The starting design is a nanobody that sets all three of its CDR loops against the target, a bacterial protein of the nuclear transport factor 2 family. Every structure and outcome here is computed, not measured.

Target sequence: MPSHEEAIALFARRRDAWLGEDVDAYLALWAEDMTFQSPVHESPLRGRAAFGELVRRSFAFSRPVAFEFTHIAVHGATVLAEWKIAIERRDGGRRIEWWGMSVAEIHDGLIHTWREYWNPAVFTL

Starting nanobody: QVQLQESGGGLVQAGGSLRLSCAASGSKVSFDQAGWYRQAPGKQREFVAISFLGLTKYAGSVKGRFTISRDNAKNTVYLQMNSLEPEDTAVYYCNVWVNGEDYWGQGTQVTVSA

In silico complex, binder last:
């Protein structure tokens, strides 16, 4: 079960890897059998290999600009996080900023599940 | 397990319009990426339009003339092709990416006459 300090450190490494577009470092923070769910997924995406492809494809469309975990709360293996994020579209350079909440299950220093909640309308043109 | 069927191709005169459809069937799935590719006679298959989680990207030769869209309730991806030119003549292929796997349709012929 993570301490609050361990959760902060894990999410700092996640932020740095994402901002650096370092896919290998980003994926190293996740369990092999992880799940990922967001408002644009009807069902969870399963497995680090498929998640890695999702991350790689997202970088083809957007450049990471900012990522901040603003609040983190830990209860056992469950971690709740508020965050702010920004990207620039590679097709025209438009900056998109939004924020959201997530529920994560963290075991042995790895993210096993991640569900995030945000307004998908931020991507409408 | 996911099968794609393109439709809407055909013969059209230069300056005309066509709307291609790609219906997904088989297992119910949500796809994170959908796209259209084309292959002209004697040429390599090339990218036309991609939609990734609401973000779109177009080949330079079709930007402003073609529009990709989707109807999630029908599991269908569309390509609206306006101001068609003879150089747009090709077999058009639908592609979707679902759960880490790419699926391809069989293609639909578009022929643009001068």
């Amino acid at each position: 079960m993570p301490s609050h300090e361990e959760a902060i450190a894990l999410f700092a490494r996640r932020r740095d890897a994402w901002l650096g577009e370092d896919v290998d470092a980003y994926l190293a923070l996740w369990a092999e059998d992880m799940t990922f769910q967001s408002p644009v997924h009807e069902s969870p995406l399963r497995g680090r290999a498929a998640f890695g492809e999702l991350v790689r494809r997202s970088f083809a469309f957007s450049r990471p600009v900012a990522f901040e975990f603003t609040h983190i709360a830990v209860h056992g293996a469950t971690v709740l996080a508020e965050w702010k994020i920004a990207i620039e579209r590679r097709d025209g350079g438009r900056r998109i900023e939004w924020w959201g909440m997530s529920v994560a299950e963290i075991h042995d220093g790895l993210i096993h599940t991640w569900r995030e909640y945000w307004n998908p309308a931020v991507f409408t043109l | 397990q996911v099968q794609l069927q393109e439709s809407g191709g055909g013969l059209v005169q230069a300056g005309g319009s066509l709307r291609l459809s790609c219906a997904a069937s088989g297992s119910k799935v949500s796809f994170d990426q959908a796209g259209w590719y084309r292959q002209a006679p004697g040429k390599q298959r090339e990218f036309v339009a991609i939609s990734f989680l609401g973000l779109t990207k177009y080949a330079g030769s079709v930007k402003g003339r073609f529009t990709i869209s989707r109807d999630n309730a029908k599991n269908t991806v569309y390509l609206q092709m306006n101001s068609l030119e003879p150089e747009d003549t090709a077999v058009y292929y639908c592609n979707v990416w679902v759960n880490g796997e790419d699926y391809w349709g069989q293609g639909t012929q578009v022929t643009v006459s001068a």

Residues are numbered sequentially along each chain, not by an antibody scheme. Much of the interface follows a target helix carrying E53, L54, R57, S58 and F61. The binder's F52 and W97 lie along it, while its I50, L55 and K57 gather around target F61. Binder Q33 and D102 hold target R57 by a hydrogen bond and a salt bridge, and binder D32 and L53 reach a target loop at H41 and V40.

Each trial mutates the binder and is compared with the reference, the best design so far.

Q: What happens when G100A and D102N are made together in CDR3?

A: The result is a large predicted loss. In the reference, binder G100 only grazes target A50 and D102 pairs with target R57, but the variant cannot be placed reliably. Asparagine gives up the negative charge and alanine restricts the backbone, so either could be responsible.

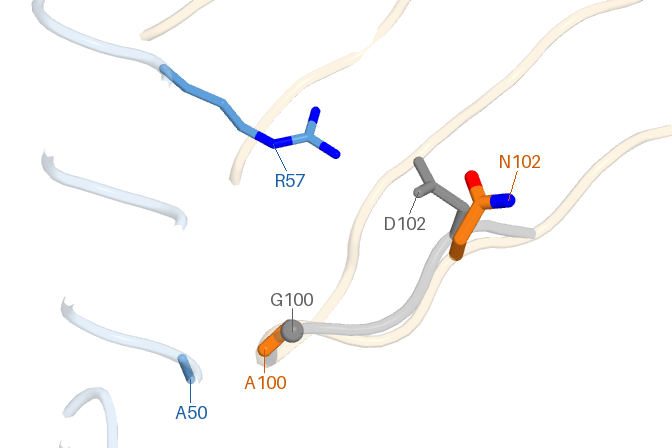
G100A and D102N overlaid on the reference pose near target A50 and R57, with old side chains gray, new ones orange and target residues blue. Each close-up shows one of several predicted models, with close polar atoms joined by dashes; the text goes by what most predictions agree on, which may be fewer bonds.

Q: How does D32H fare in CDR1?

A: It is predicted to be harmless, and the reference stays. Histidine keeps the aspartate's hydrogen bond to target H41 and its contact with target L54, and also leans against target H41 and L45. The position seems not to need a negative charge.

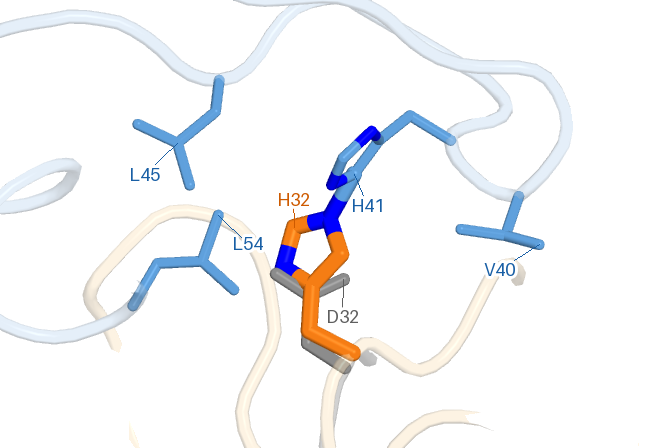
D32H beside target V40, H41, L45 and L54.

Q: What does Q33E do next door?

A: It makes a poorer predicted binder. The glutamine rests against target R57 and hydrogen-bonds to it, whereas the variant has no dependable pose. Glutamate might seem a natural partner for arginine, but binder D102 already supplies an acid there, and a second may be unwelcome.

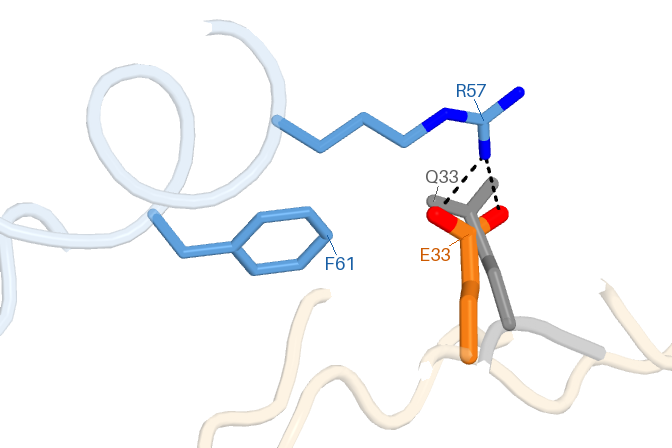
Q33E with target R57 and F61.

Q: In CDR2, what comes of L53F?

A: Predicted binding is about unchanged. The ring keeps the leucine's contact with target V40 and reaches target L54, while binder D32 loses touch with that same L54. This looks like an even exchange.

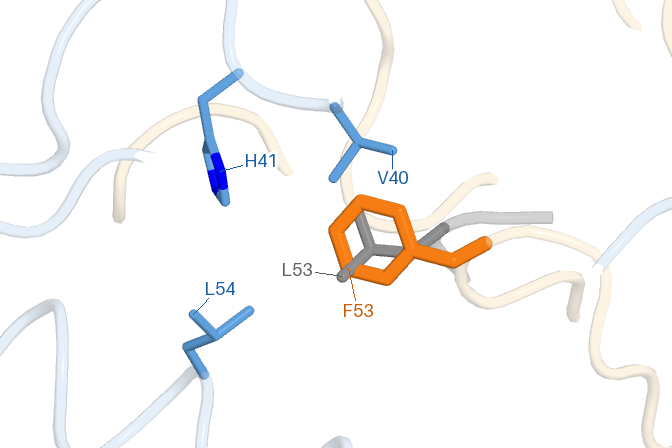
L53F near target V40, H41 and L54.

Q: And L53I at the same position?

A: It is predicted to be harmless. Isoleucine meets target V40 just as leucine does, suggesting that this spot accepts hydrophobic side chains of several shapes. The starting design remains the reference.

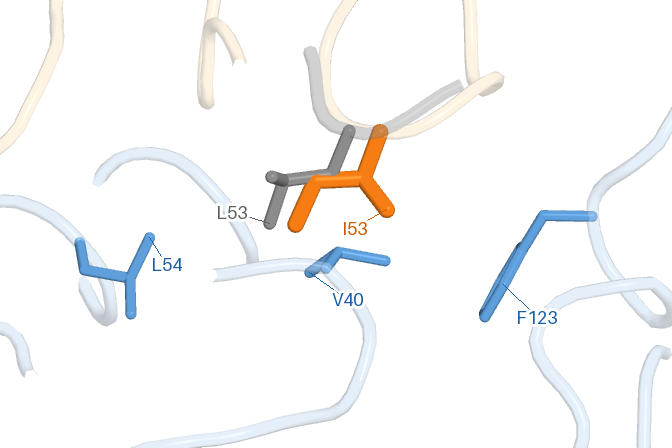
L53I with target V40, L54 and F123.

Q: What is the effect of F52R, in the middle of the interface?

A: The variant performs about as well as the reference in silico. Phenylalanine spans target L54, R57, S58 and F61. Arginine retains all but target L54, which binder D32 also lets go. Its long chain and flat tip can probably stand in for the ring along the helix.

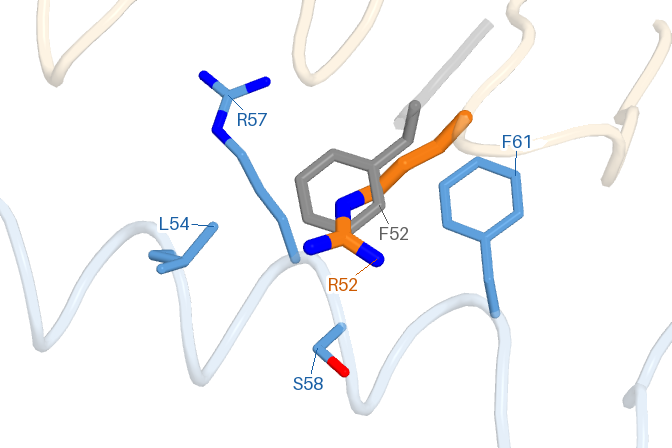
F52R against target L54, R57, S58 and F61.

Q: How do D32I and D102F work as a pair?

A: They are predicted to be very harmful, and the variant's placement is uncertain. Hydrophobic side chains can make neither binder D32's hydrogen bond to target H41 nor D102's salt bridge to target R57. With both changed at once, their shares of the damage are unknown.

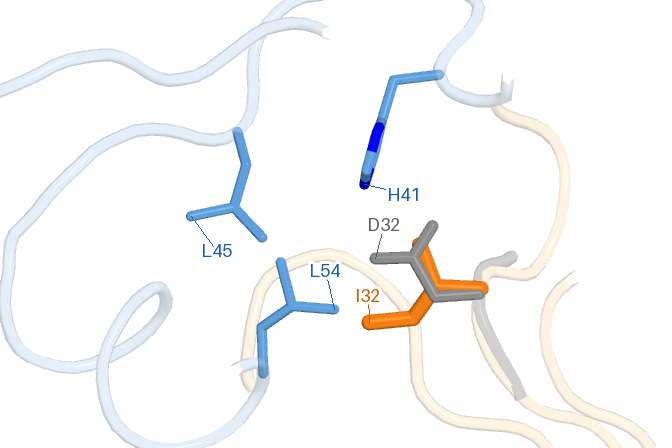
D32I overlaid on the reference pose near target H41, L45 and L54.

Q: What follows from Q33L?

A: A much poorer predicted binder follows, with no reliable pose. Leucine is close to glutamine in size but cannot hydrogen-bond to target R57. Together with Q33E, this suggests that a polar, uncharged side chain suits the position.

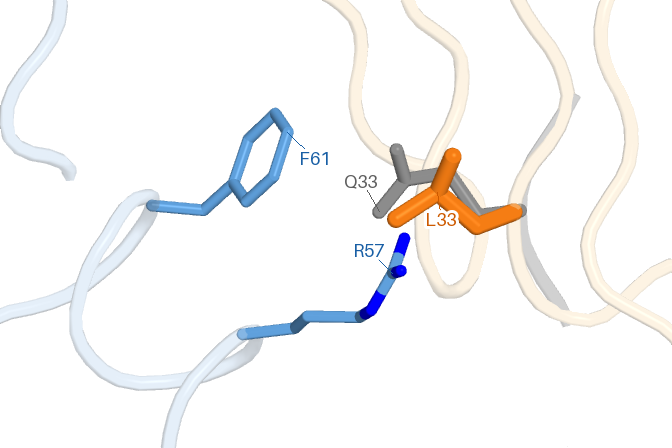
Q33L overlaid on the reference pose by target R57 and F61.

Q: What does G54L do in CDR2?

A: It brings a predicted gain and joins the reference. The binder's glycine merely brushes target F123, whereas leucine nestles among target V40, W118, P120 and F123. The backbone of binder T56 also gains a hydrogen bond to target R89. Covering a hydrophobic patch that glycine leaves open is the likely benefit.

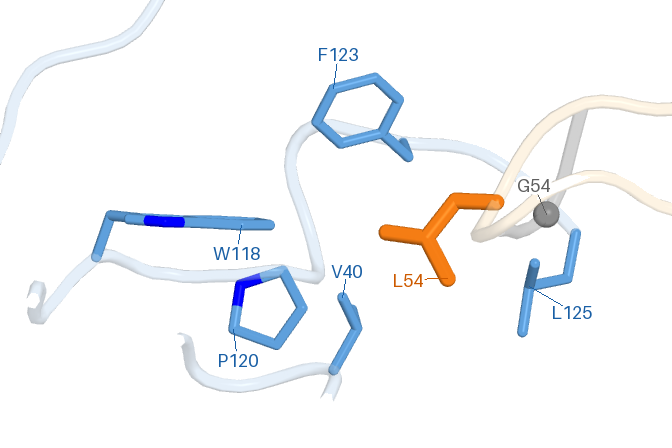
G54L among target V40, W118, P120, F123 and L125.

Q: With that leucine in place, how does L55Q fare?

A: It outperforms the reference in silico and is carried forward. Glutamine preserves the old contacts with target F61, R89 and F123 and adds a hydrogen bond to target S62, although binder L54 slips away from target W118. The site mixes aromatic and polar groups, which plausibly suits a slim chain with a polar tip.

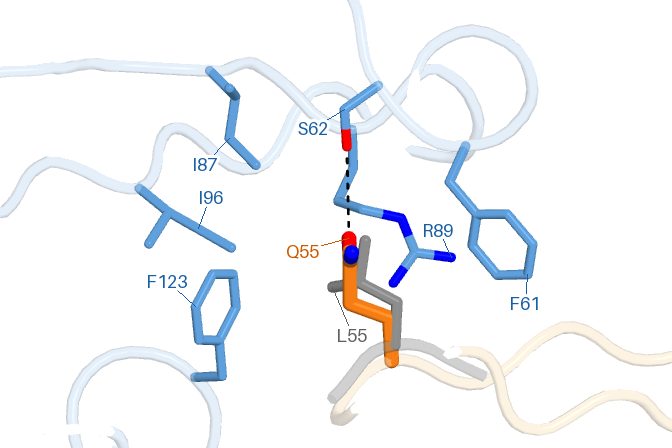
L55Q with target F61, S62, I87, R89, I96 and F123.

Q: What happens when F52Y is combined with L53I?

A: The pair is a large predicted loss. Binder F52 normally lies along the target helix and L53 touches target V40, but the variant finds no convincing pose. Since L53I was tolerated in the starting design, suspicion falls on the tyrosine's added hydroxyl. F52Y is not tested alone, however, and the reference has since changed.

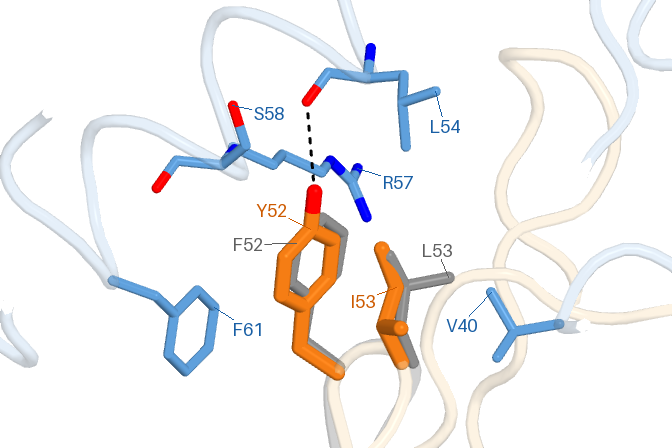
F52Y and L53I near target V40, L54, R57, S58 and F61.

Q: How does K57D, a charge reversal in CDR2, turn out?

A: It underperforms in silico. Aspartate still touches target F61, as the lysine does, but it places a negative charge close to target D91. Repulsion between the acids is the probable cost.

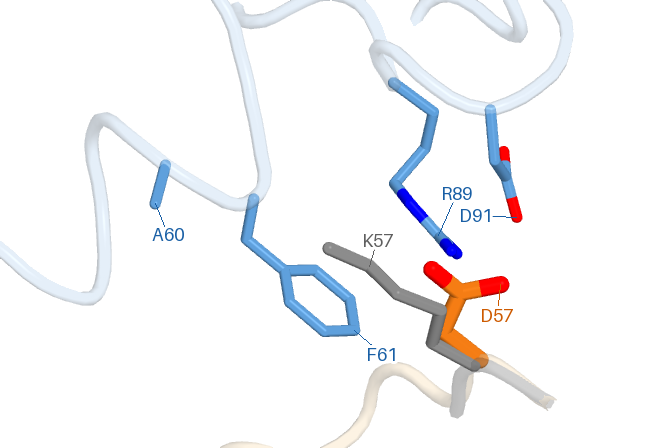
K57D beside target A60, F61, R89 and D91.

Q: What does S30N change in CDR1?

A: It is predicted to be harmless, with no real gain, so serine stays. Both residues rest against target E42, and asparagine adds a hydrogen bond to target S43. Such a bond at the edge of an interface may do little more than replace one to water.

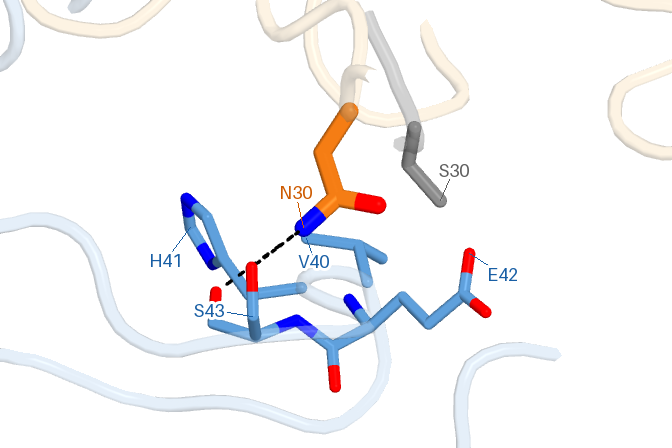
S30N along target V40, H41, E42 and S43.

Q: Back in CDR2, what is the result of F52V?

A: The mutation is predicted to be very harmful, leaving no trustworthy pose. Valine is hydrophobic, but it is short and branched, and probably cannot cover the stretch from target L54 to F61. Given that arginine was tolerated, reach appears to matter more here than hydrophobicity alone.

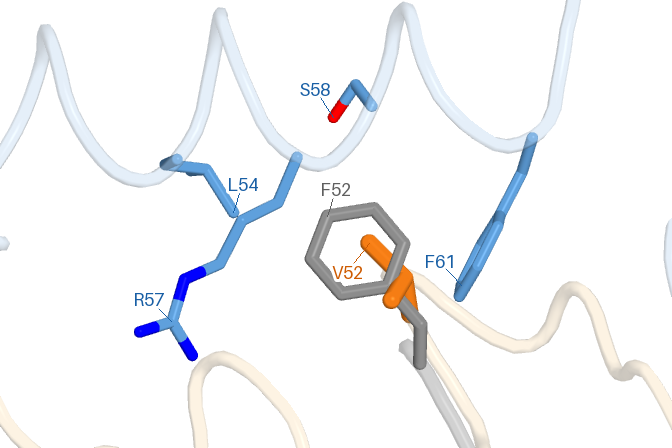
F52V with target L54, R57, S58 and F61.

Q: And what about F52H?

A: It comes out level with the reference in silico and is not adopted. Histidine gives up target L54, stays against target R57, S58 and F61, and hydrogen-bonds to the side chain and backbone of S58. Elsewhere, binder L54 regains target W118, while binder Q33 loses its hydrogen bond to target R57. These changes seem to cancel, which also suggests that Q33 offers more than that bond.

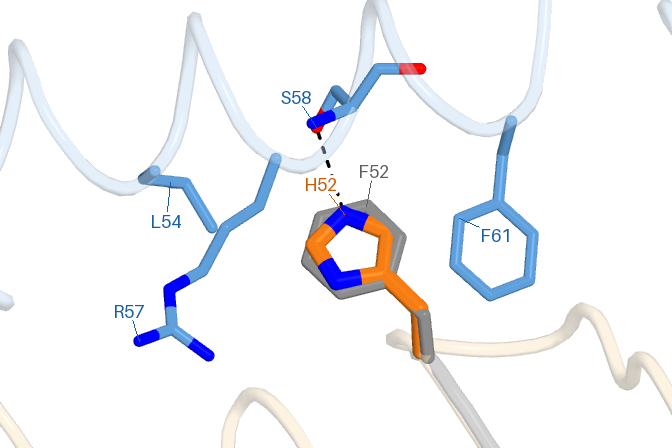
F52H facing target L54, R57, S58 and F61.

Q: What does Q55W do in CDR2?

A: It gives a poorer predicted binder. Tryptophan keeps target F61, R89 and F123 and reaches target I87, but it only touches target S62 where glutamine makes a hydrogen bond. Binder I50 also parts from target F61, and the backbone bond from binder T56 to target R89 disappears. The bulky ring probably displaces its neighbors.

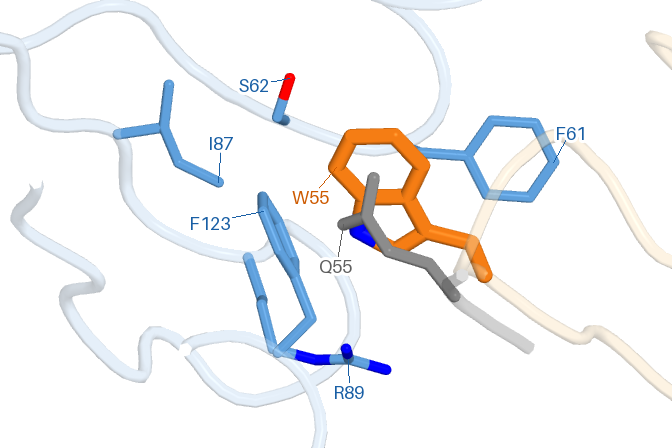
Q55W among target F61, S62, I87, R89 and F123.

Q: How do N99K and G100Y fare together in CDR3?

A: They underperform by a wide margin in silico. Binder N99 hydrogen-bonds to the backbone of target R46, while lysine finds no lasting partner. Tyrosine settles against target L45 and A50, where glycine hardly makes contact, but binder D32 loses both its bond to target H41 and its contact with target L54. The new packing apparently cannot repay these losses, though neither mutation is isolated.

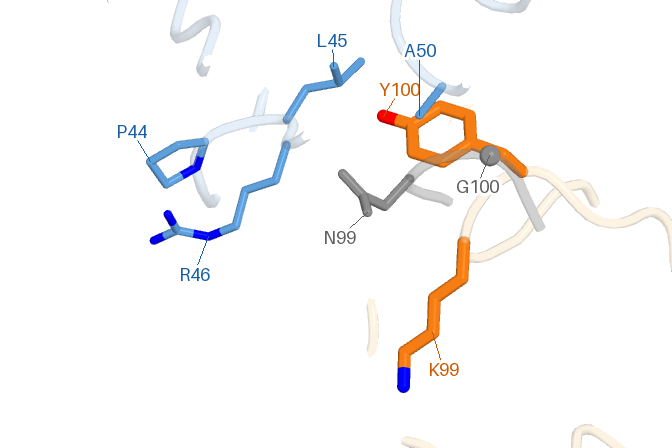
N99K and G100Y near target P44, L45, R46 and A50.

Q: What comes of L53F in CDR2 together with D102T in CDR3?

A: This is a much poorer predicted binder, and its pose is unresolved. Phenylalanine at the contact with target V40 was tolerated in the starting design, whereas threonine removes the salt bridge to target R57. That points toward D102T without proving it. Every variant lacking binder D102 has fared badly, but each carries another mutation too.

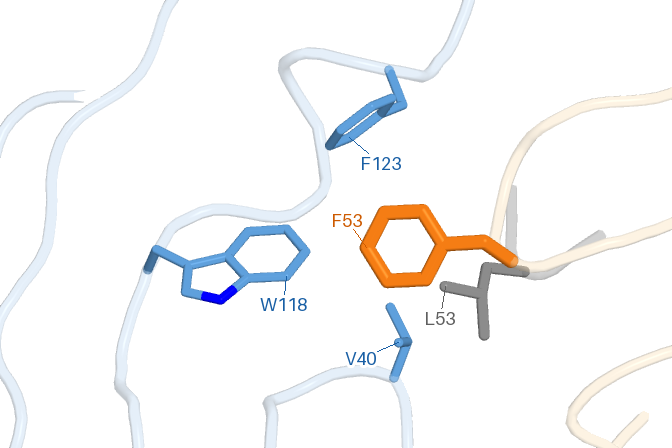
L53F with target V40, W118 and F123.

Q: What is the outcome of K57Y in CDR2 together with W97M in CDR3?

A: The pair is predicted to be helpful and becomes the reference. Tyrosine extends the lysine's contact with target F61 to target R89 and D91. Methionine keeps the tryptophan's contacts with target L54 and R57 but leaves target E53. Binder Q55 trades target F61 and S62 for a hydrogen bond to target R94 and contact with target I96, and binder L53 leaves target V40. A broad, uncharged ring may suit the surface beside target R89 and D91, but the gain cannot be assigned to either mutation alone.

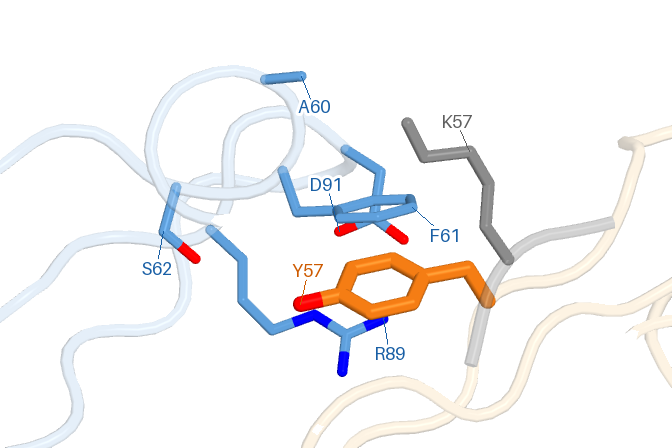
K57Y beside target A60, F61, S62, R89 and D91.

The best design overall carries G54L, L55Q, K57Y and W97M. It is a far better predicted binder than the start, and its interface is modelled with confidence.

Final nanobody: QVQLQESGGGLVQAGGSLRLSCAASGSKVSFDQAGWYRQAPGKQREFVAISFLLQTYYAGSVKGRFTISRDNAKNTVYLQMNSLEPEDTAVYYCNVMVNGEDYWGQGTQVTVSA

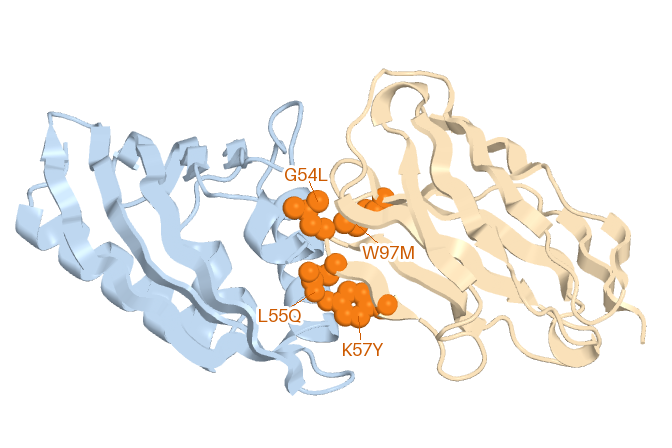
The whole final complex, with the target pale blue, the binder pale orange and side chains that differ from the start as orange spheres.

For this target, the predictions favor a binder that covers the helix from target L54 to F61 and gives target R57 polar partners. That means a neutral amide at binder position 33 and, on less direct evidence, an acid at 102. Position 52 needs reach, supplied by phenylalanine, histidine or arginine, with I50 and M97 completing the cover.

Beyond the helix, they favor leucine at binder position 54 for the hydrophobic patch of target V40, W118, P120 and F123. Glutamine suits binder 55, where it finally hydrogen-bonds to target R89 and R94, and tyrosine at binder 57 is favored in combination with M97. The hydrogen bonds from binder 32 to target H41, binder 56 to target R89 and binder 99 to the backbone of target R46 appear worth keeping, while binder positions 30 and 53 allow some variation.

The predictions argue against glutamate or leucine at binder 33, valine and possibly tyrosine at 52, tryptophan at 55, and an acid at 57 beside target D91. They also discourage adding contacts in one place at the expense of established hydrogen bonds nearby.